# Designing a nanobody against a phage tail assembly protein

The target is a phage tail assembly protein from Acetobacter orientalis, or possibly one domain of it.

Target sequence: MNSEATVADDLPPTLTIELDPPIEVKGGATYSELNLSEPLSGQVLNAEKHLKGNFGAAELRLYALTLVSQNSGVPMNVLRDYCPIGTLNRAANYLQRFIEAGQGTGAS

Starting nanobody, numbered sequentially along the chain: QVQLQESGGGLVQAGGSLRLSCAASGQTRSLFAVGWFRQAPGKEREFVALIVLGYGRTYYADSVQGRFTISRDNAETTVYLQMNSLKPEDTAVYYCAALTVLDGFFILSHSYWGQGTQVTVSS

The predicted pose of the binder on its target:
């Protein structure tokens, strides 16, 4: 038992987001869920590469989409073409919480 | 709504230094990343340096790596570009730009650009 209460702003180590209805790619796989966990450093670096070019909302969405794709294992085109925008937003926000929580703010 | 104001440009001899500032105002808590870009006459605007706020990770164009440093003040409303060992090919209008995220990456995100500040490096 840790000292923190159950209603604290905990960051669960994994998150499964149900895709209902499942995404069914014609001639391909069916995706019923996004399985998310703490991003690997390489996943973050790959996503951040989008920010080095055109510097707009589209690149920010590419950042988030890349992060979700690499972390969940769901192909980029499947997320882009089939995944509801609210679901993508929830997934990206969850992953971003790890990135923000792991920062050494205040102490350098 | 974020407004960006660049300052610190000017004329400097090759080998010299300048420090550019980008002061952000308005809804600055929404800032996700701040970058510096430059445009020389007759050329496309190009990436110079980037700081991803929060994690504090920085990125640089190969042409400025080791000479330029991007940083942010403790109040987190001003971003700096320290430019050392300046060369004539660094001559350009330098733009500060910001990406914001208010309600998530896919719902409410925007980019904002400053008006630019001229840097001229003479030999």

All structures and binding outcomes here are computer predictions, not measurements.

## The CDR2 and CDR3 loops

In the starting binder, Tyr55 rests on target Ile99, and Phe105 on target Leu60, Tyr63, Ala64 and Gln96. Would Tyr55Thr + Phe105Asp hold the target more firmly?

Yes, the predicted hold is firmer, and this variant becomes the baseline, the design that further steps build on. Thr55 hydrogen-bonds to target Glu48, Asp105 to target Asn89, and the binder's Gly104 backbone to target Asn93. These polar bonds may help offset the loss of the rings.

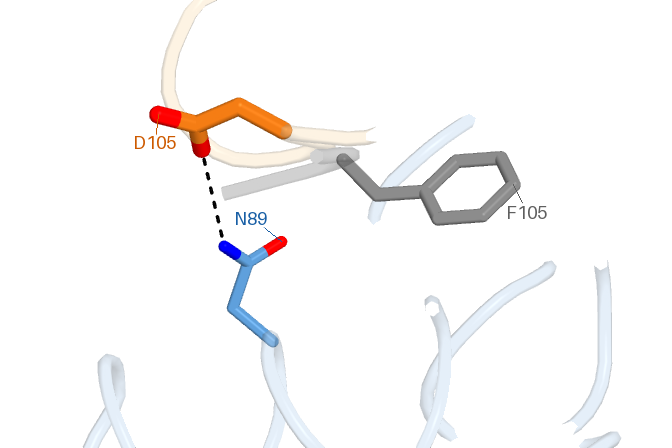
Phe105Asp beside target Asn89, with the old binder laid onto the new pose, the old side chain gray, the new one orange and the target blue. These views use one predicted model apiece and draw its polar contacts as dashes; some don't hold up in repeat predictions, and the text doesn't count them.

Binder Val52 and Thr55 meet target Glu48, while Gly54 grazes target Ile99 and Gln103. Does Val52Ile + Gly54Ser + Thr55Asn make a better or a worse binder?

Neither: predicted binding is comparable, so the baseline stays. Ile52 and Asn55 keep the contacts with target Glu48, and Asn55 also reaches target Gln103. Similar side chains seem to do similar jobs here.

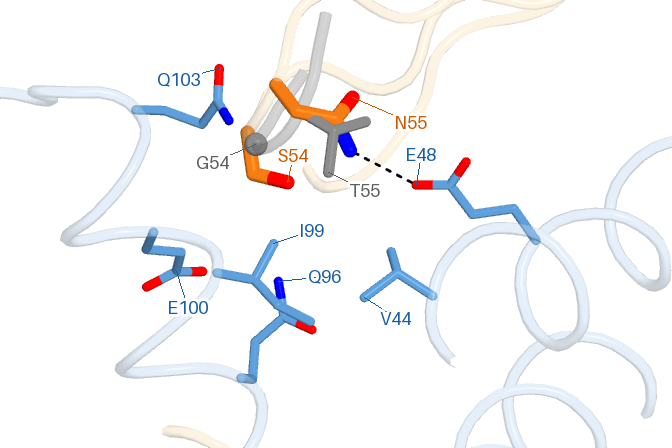
Thr55Asn and Gly54Ser near target Glu48, Ile99, Glu100 and Gln103.

Binder Ile107 lies against target Ile85 and Asn89, whereas Gly54 only brushes target Ile99 and Gln103, and Ser111 target Phe55 and Gly56. What should Gly54Ala + Ile107Leu + Ser111Thr do to binding?

It is predicted to strengthen it, and all three mutations are kept. Ala54 meets target Glu100, Leu107 keeps the old partners, and Thr111 touches target Phe55 and hydrogen-bonds to its backbone. The added methyl groups may fill small gaps.

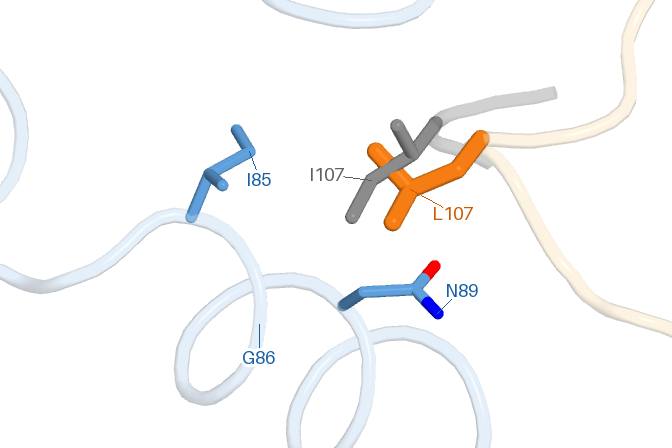
Ile107Leu beside target Ile85, Gly86 and Asn89.

## The surface around target Leu60 and Phe55

Binder Phe32 and Phe106 both touch target Leu60 and Tyr63, Phe106 having moved into the patch Phe105 first held, and Thr55 bonds to target Glu48. Which binds more strongly, Phe32Ile + Thr55Ser + Phe106Trp or the baseline?

The baseline, by prediction. Ser55 keeps its bond and Trp106 adds one to target Asn93, but Ile32 loses target Leu51 and Tyr63. Thinner packing at position 32 could be the cost, as could the bulk of tryptophan.

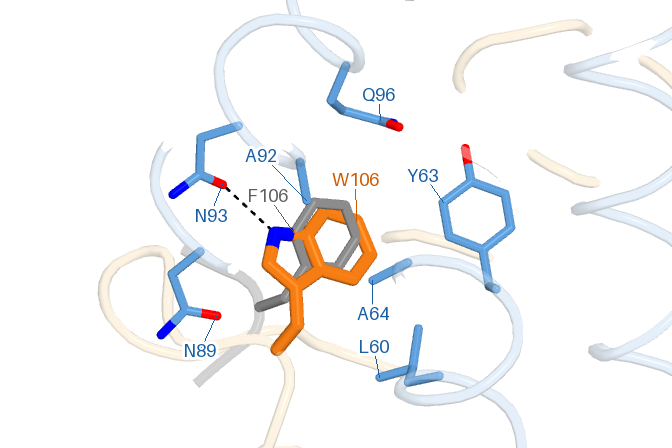
Phe106Trp among target Leu60, Tyr63, Asn89, Asn93 and Gln96.

Binder Ala33 and Leu99 flank target Phe55, with Leu99 also covering target Gly56 and Leu60. Does Ala33Leu + Leu99Ile match, exceed or fall short of the baseline?

Its predicted binding falls short. Leu33 gains target Leu51, but Ile99 loses target Gly56 and Leu60. Isoleucine branches closer to the backbone, which may suit this surface less well.

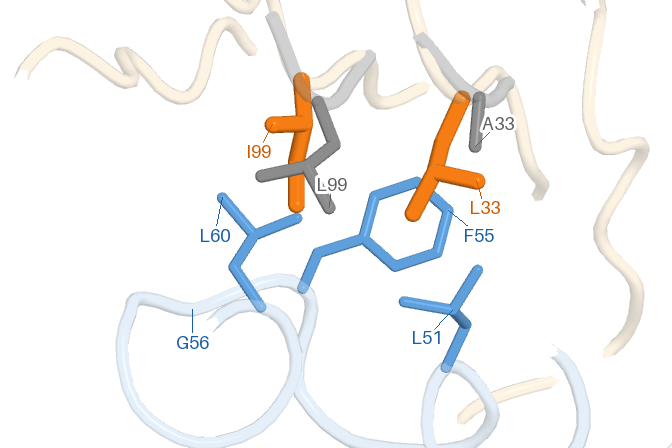
Leu99Ile and Ala33Leu with target Leu51, Phe55, Gly56 and Leu60.

## Target Glu48 and the helix carrying Asn89

Binder Thr55 and Tyr59 hydrogen-bond to target Glu48, Tyr59 also lies along target Leu45 and Lys52, and Thr58 has no stable partner. Would Thr55Ile + Thr58Asn + Tyr59Asp grip more firmly?

No, the modelled grip is far weaker. Ile55 touches target Glu48 and Ile99 without a hydrogen bond, and Asp59 retains only target Lys52. Removing donors and placing an acid near a glutamate are both plausible causes.

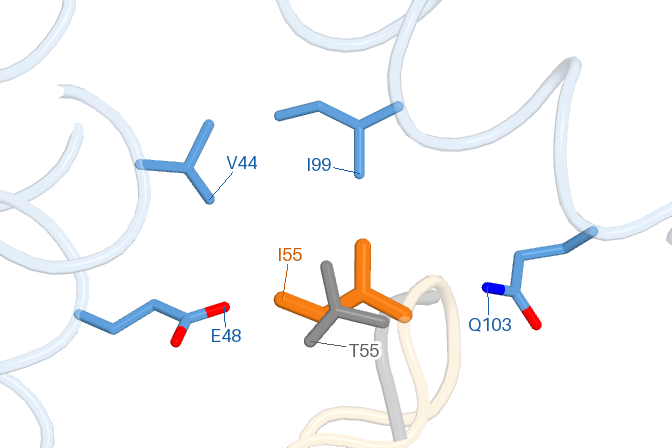
Thr55Ile near target Val44, Glu48, Ile99 and Gln103.

Binder Thr55 bonds to target Glu48, the Gly104 backbone bonds to target Asn93, and Leu107 contacts target Ile85 and Asn89. Is Thr55Ile + Gly104Arg + Leu107Arg a better or a worse binder?

It is predicted to be far worse. The variant cannot be placed reliably on the target, so there are no contacts to explain the result.

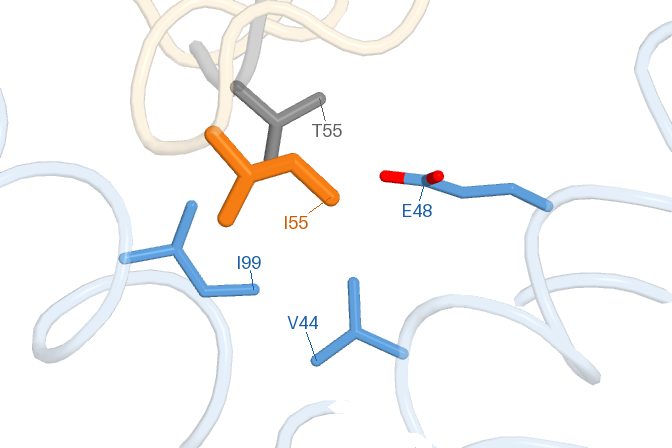
Thr55Ile with target Val44, Glu48 and Ile99.

Binder Ala33 touches target Phe55, Val52 target Glu48, and Leu107 target Ile85 and Asn89. What effect would you expect from Ala33Phe + Val52Lys + Leu107Arg?

Computed binding weakens greatly, although Lys52 forms a salt bridge with target Glu48 and hydrogen bonds with target Tyr63 and Gln96. Phe33 reaches target Leu51 as binder Phe32 loses it, Arg107 loses target Asn89, and binder Thr55 gives up its hydrogen bond. The larger side chains may displace well-seated neighbours.

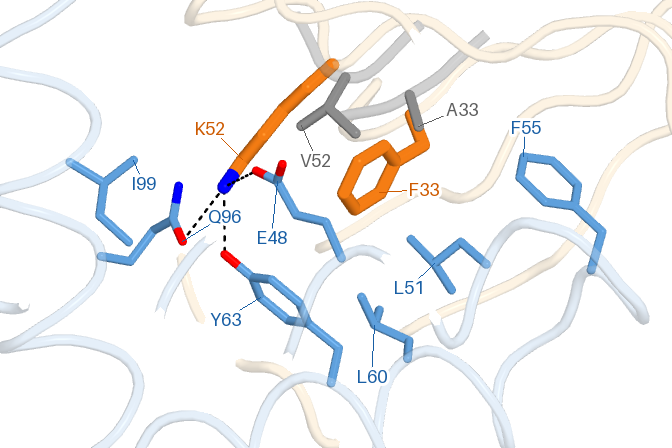
Val52Lys and Ala33Phe among target Glu48, Leu51, Phe55, Tyr63 and Gln96.

Binder Arg57 forms a salt bridge with target Glu48 and touches target Leu45, while Gly104 meets target Asn93, and Leu107 target Ile85 and Asn89. How does Arg57Asn + Gly104Asp + Leu107Tyr rank against the baseline?

The variant is predicted to bind more strongly and becomes the baseline. Asn57 hydrogen-bonds to target Glu48, Asp104 keeps the backbone bond, and Tyr107 spreads over target Arg61, Ile85 and Leu88. Its ring may usefully refill the site that binder Phe106 first occupied, though no mutation can be credited alone.

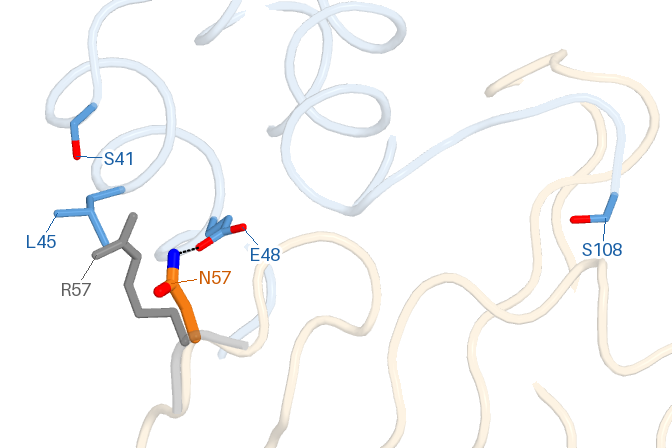
Arg57Asn near target Ser41, Leu45 and Glu48.

## The aromatic contacts and target Leu51

Binder Ala33 adjoins target Phe55, Tyr59 bonds to target Glu48, and Phe106 nestles among target Leu60, Tyr63, Ala64, Ala92, Asn93 and Gln96. Does Ala33Leu + Tyr59Glu + Phe106Met retain, exceed or fall below the baseline's binding?

It falls far below in the prediction. Leu33 adds target Leu51, but Glu59 loses target Glu48, and Met106 packs against only target Leu60 and Gln96. A new salt bridge from binder Asp62 to target Lys52 apparently cannot make up for the missing rings.

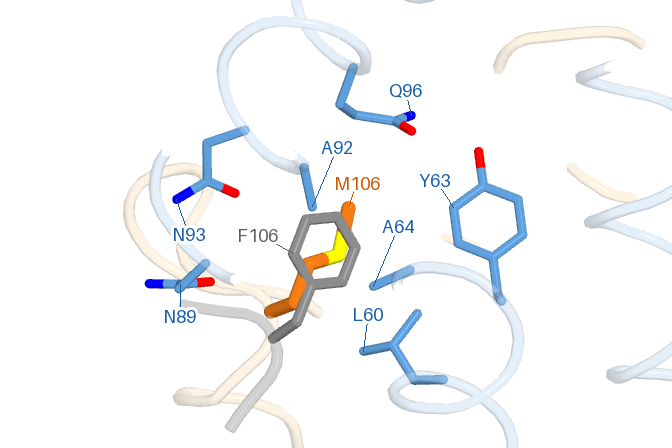
Phe106Met among target Leu60, Tyr63, Ala64, Ala92 and Gln96.

Binder Ala33 and Leu50 both touch target Phe55, and Leu50 also meets target Leu51 and Lys52. Would Ala33Asp + Leu50Trp tighten the hold?

No, predicted binding is much weaker, and no dependable arrangement of the complex emerges. A charge beside a hydrophobic ring and crowding by tryptophan are possible reasons, with no contacts to confirm either.

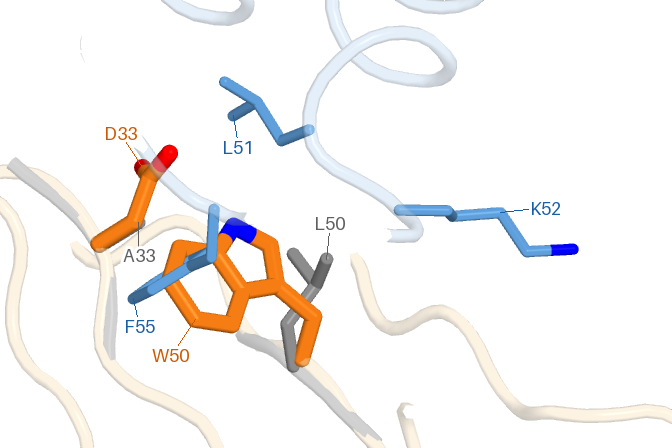
Leu50Trp and Ala33Asp, laid onto the earlier design's pose, beside target Leu51, Lys52 and Phe55.

Binder Phe32 covers target Leu51, Leu60 and Tyr63, Val52 touches target Glu48, and Tyr107 covers target Arg61, Ile85 and Leu88. Does Phe32Trp + Val52Tyr + Tyr107Trp improve or worsen the binder?

It worsens predicted binding. Both tryptophans keep the old partners, and Tyr52 and Trp107 add hydrogen bonds involving target Glu48 and Arg61, respectively. The contacts do not account for the decline.

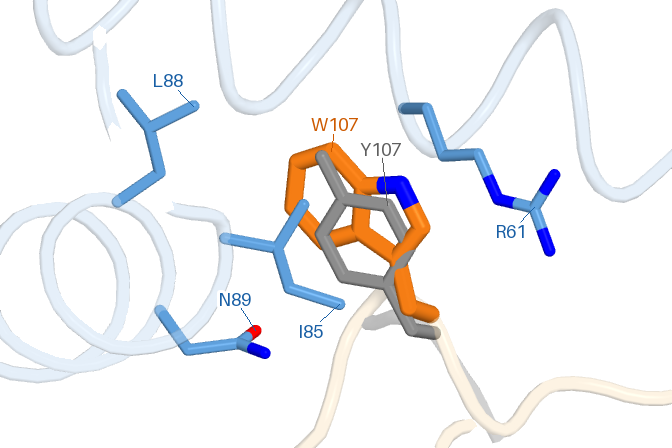
Tyr107Trp against target Arg61, Ile85, Leu88 and Asn89.

## The CDR3 tip and the surface near target Lys52

Binder Val52 sits against target Glu48, while the Asp104 backbone bonds to target Asn93, and Asp105 to target Asn89. What, if anything, should Val52Asn + Asp104Ala + Asp105Gln do to binding?

It is expected to weaken it sharply. Asn52 gains a hydrogen bond to target Glu48, but positions 104 and 105 lose theirs, and binder Tyr107 leaves target Arg61. The aspartates may help hold CDR3 in a favorable shape.

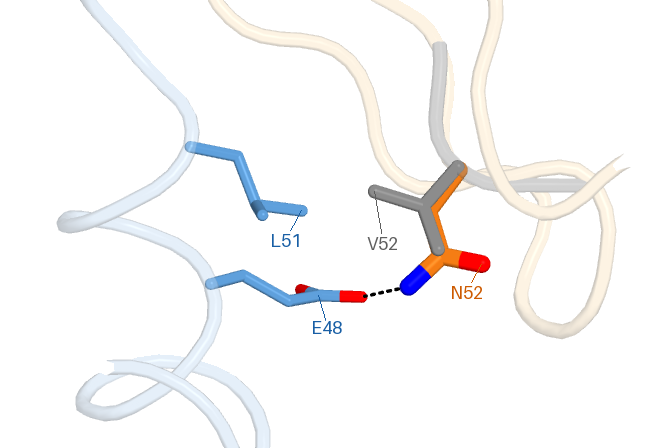
Val52Asn beside target Glu48 and Leu51.

Binder Leu50 and Tyr59 both lean on target Lys52, and Tyr59 bonds to target Glu48. Which is stronger, Leu50Ile + Tyr59Thr or the baseline?

The baseline has the stronger computed binding. Ile50 keeps target Leu51 and Phe55 but loses target Lys52, which Thr59 only skims. Threonine seems too short to stand in for tyrosine, despite its hydroxyl.

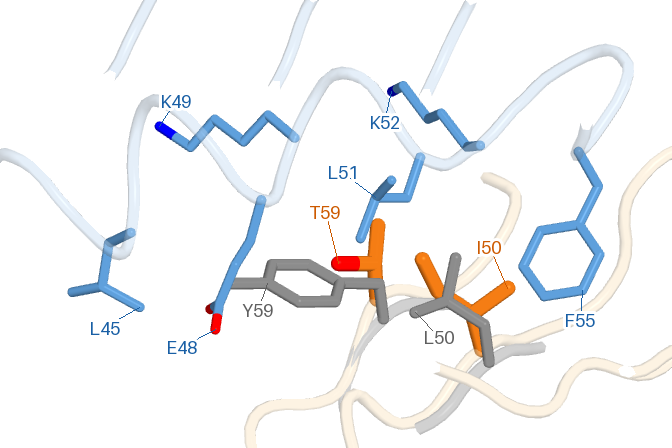
Leu50Ile and Tyr59Thr near target Glu48, Leu51, Lys52 and Phe55.

Binder Phe106 fills the patch around target Tyr63 and Ala92, and Tyr107 the one around target Arg61 and Ile85. Does Phe106Ala + Tyr107Ser equal, beat or trail the baseline?

It trails in predicted binding. Ala106 touches only target Leu60, and Ser107 scarcely reaches target Arg61 and Asn89. The small side chains probably leave hydrophobic surface uncovered.

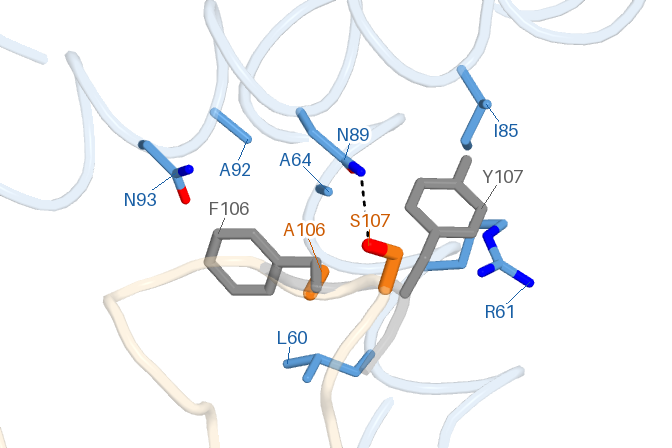
Phe106Ala and Tyr107Ser with target Leu60, Arg61, Ile85, Asn89 and Ala92.

Binder Val34 makes only glancing contact with target Phe55, and Val52 rests on target Glu48. Would Val34Phe + Val52Tyr hold on more firmly?

No, the predicted hold is far weaker, and the binder's placement is uncertain. Position 34 usually points into a nanobody's core, so phenylalanine might disturb the fold, but that is conjecture.

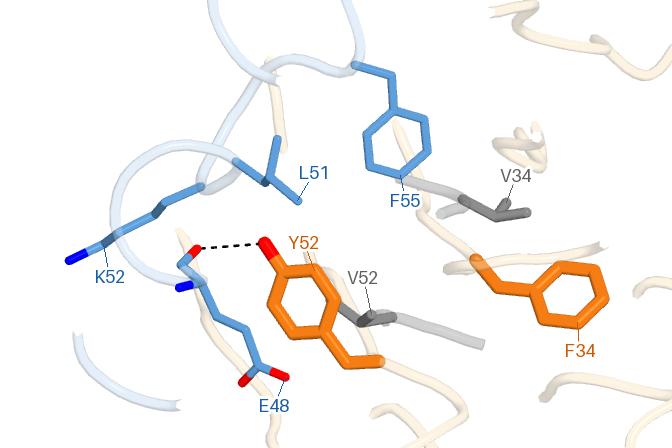
Val52Tyr and Val34Phe near target Glu48, Leu51, Lys52 and Phe55.

Binder Leu50 contacts target Leu51, Lys52 and Phe55, Tyr59 bonds to target Glu48, and the Asp104 backbone to target Asn93. Does Leu50Ile + Tyr59Leu + Asp104Val give a better or a worse binder?

A much worse one is predicted, with no trustworthy structure to inspect. Leucine's side chain cannot make tyrosine's hydrogen bond, which may contribute.

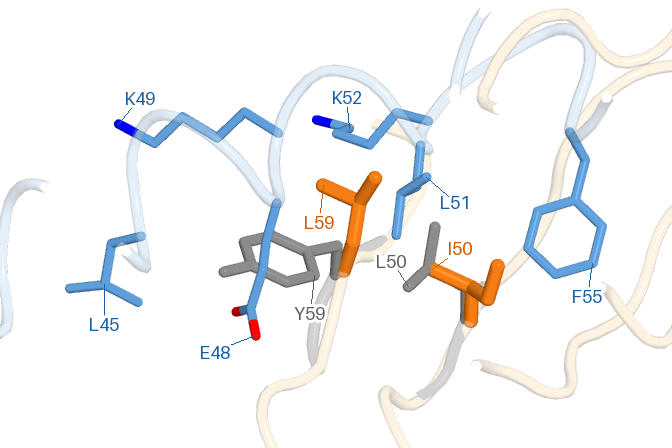
Tyr59Leu and Leu50Ile, laid onto the earlier design's pose, near target Glu48, Leu51, Lys52 and Phe55.

## The whole interface

The best design carries Gly54Ala + Tyr55Thr + Arg57Asn + Gly104Asp + Phe105Asp + Ile107Tyr + Ser111Thr. It is predicted to bind far better than the starting nanobody, and its interface is modelled with confidence.

Its sequence: QVQLQESGGGLVQAGGSLRLSCAASGQTRSLFAVGWFRQAPGKEREFVALIVLATGNTYYADSVQGRFTISRDNAETTVYLQMNSLKPEDTAVYYCAALTVLDDDFYLSHTYWGQGTQVTVSS

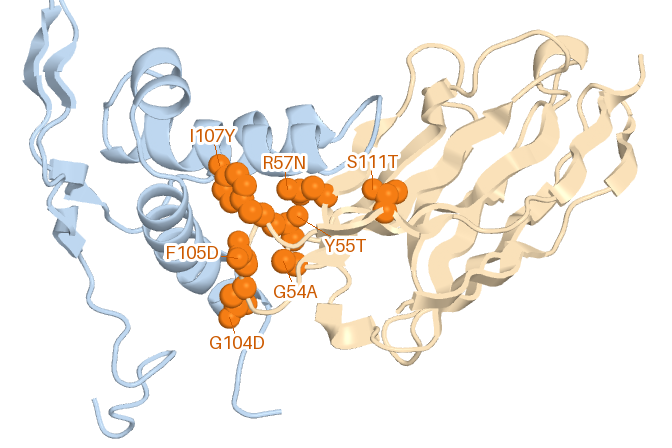
The final complex, with the target pale blue, the binder pale orange and the side chains that differ from the start as orange spheres.

What does this target want from a binder?

The predictions favor a close hydrophobic fit over target Leu51, Phe55 and Leu60, supplied by binder Phe32, Ala33, Phe37, Leu50, Ala97, Leu99 and Val101, with Thr111 bonding to the backbone of target Phe55. Around target Glu48 they favor neutral hydrogen-bond donors, binder Thr55, Asn57 and Tyr59, beside a compact hydrophobic residue at position 52.

In CDR3 they favor rings at Phe106 and Tyr107, next to Asp104 and Asp105, which bond to target Asn93 and Asn89, the former through its backbone.

They disfavor designs that enlarge or charge binder Ala33, replace Leu50 or Tyr59, put isoleucine at 55 or arginine at 107, or remove the rings at 106 and 107. These mutations all come in combinations, so their individual effects remain inferences. Extra bulk, a new hydrogen bond or a new salt bridge does not by itself ensure stronger predicted binding.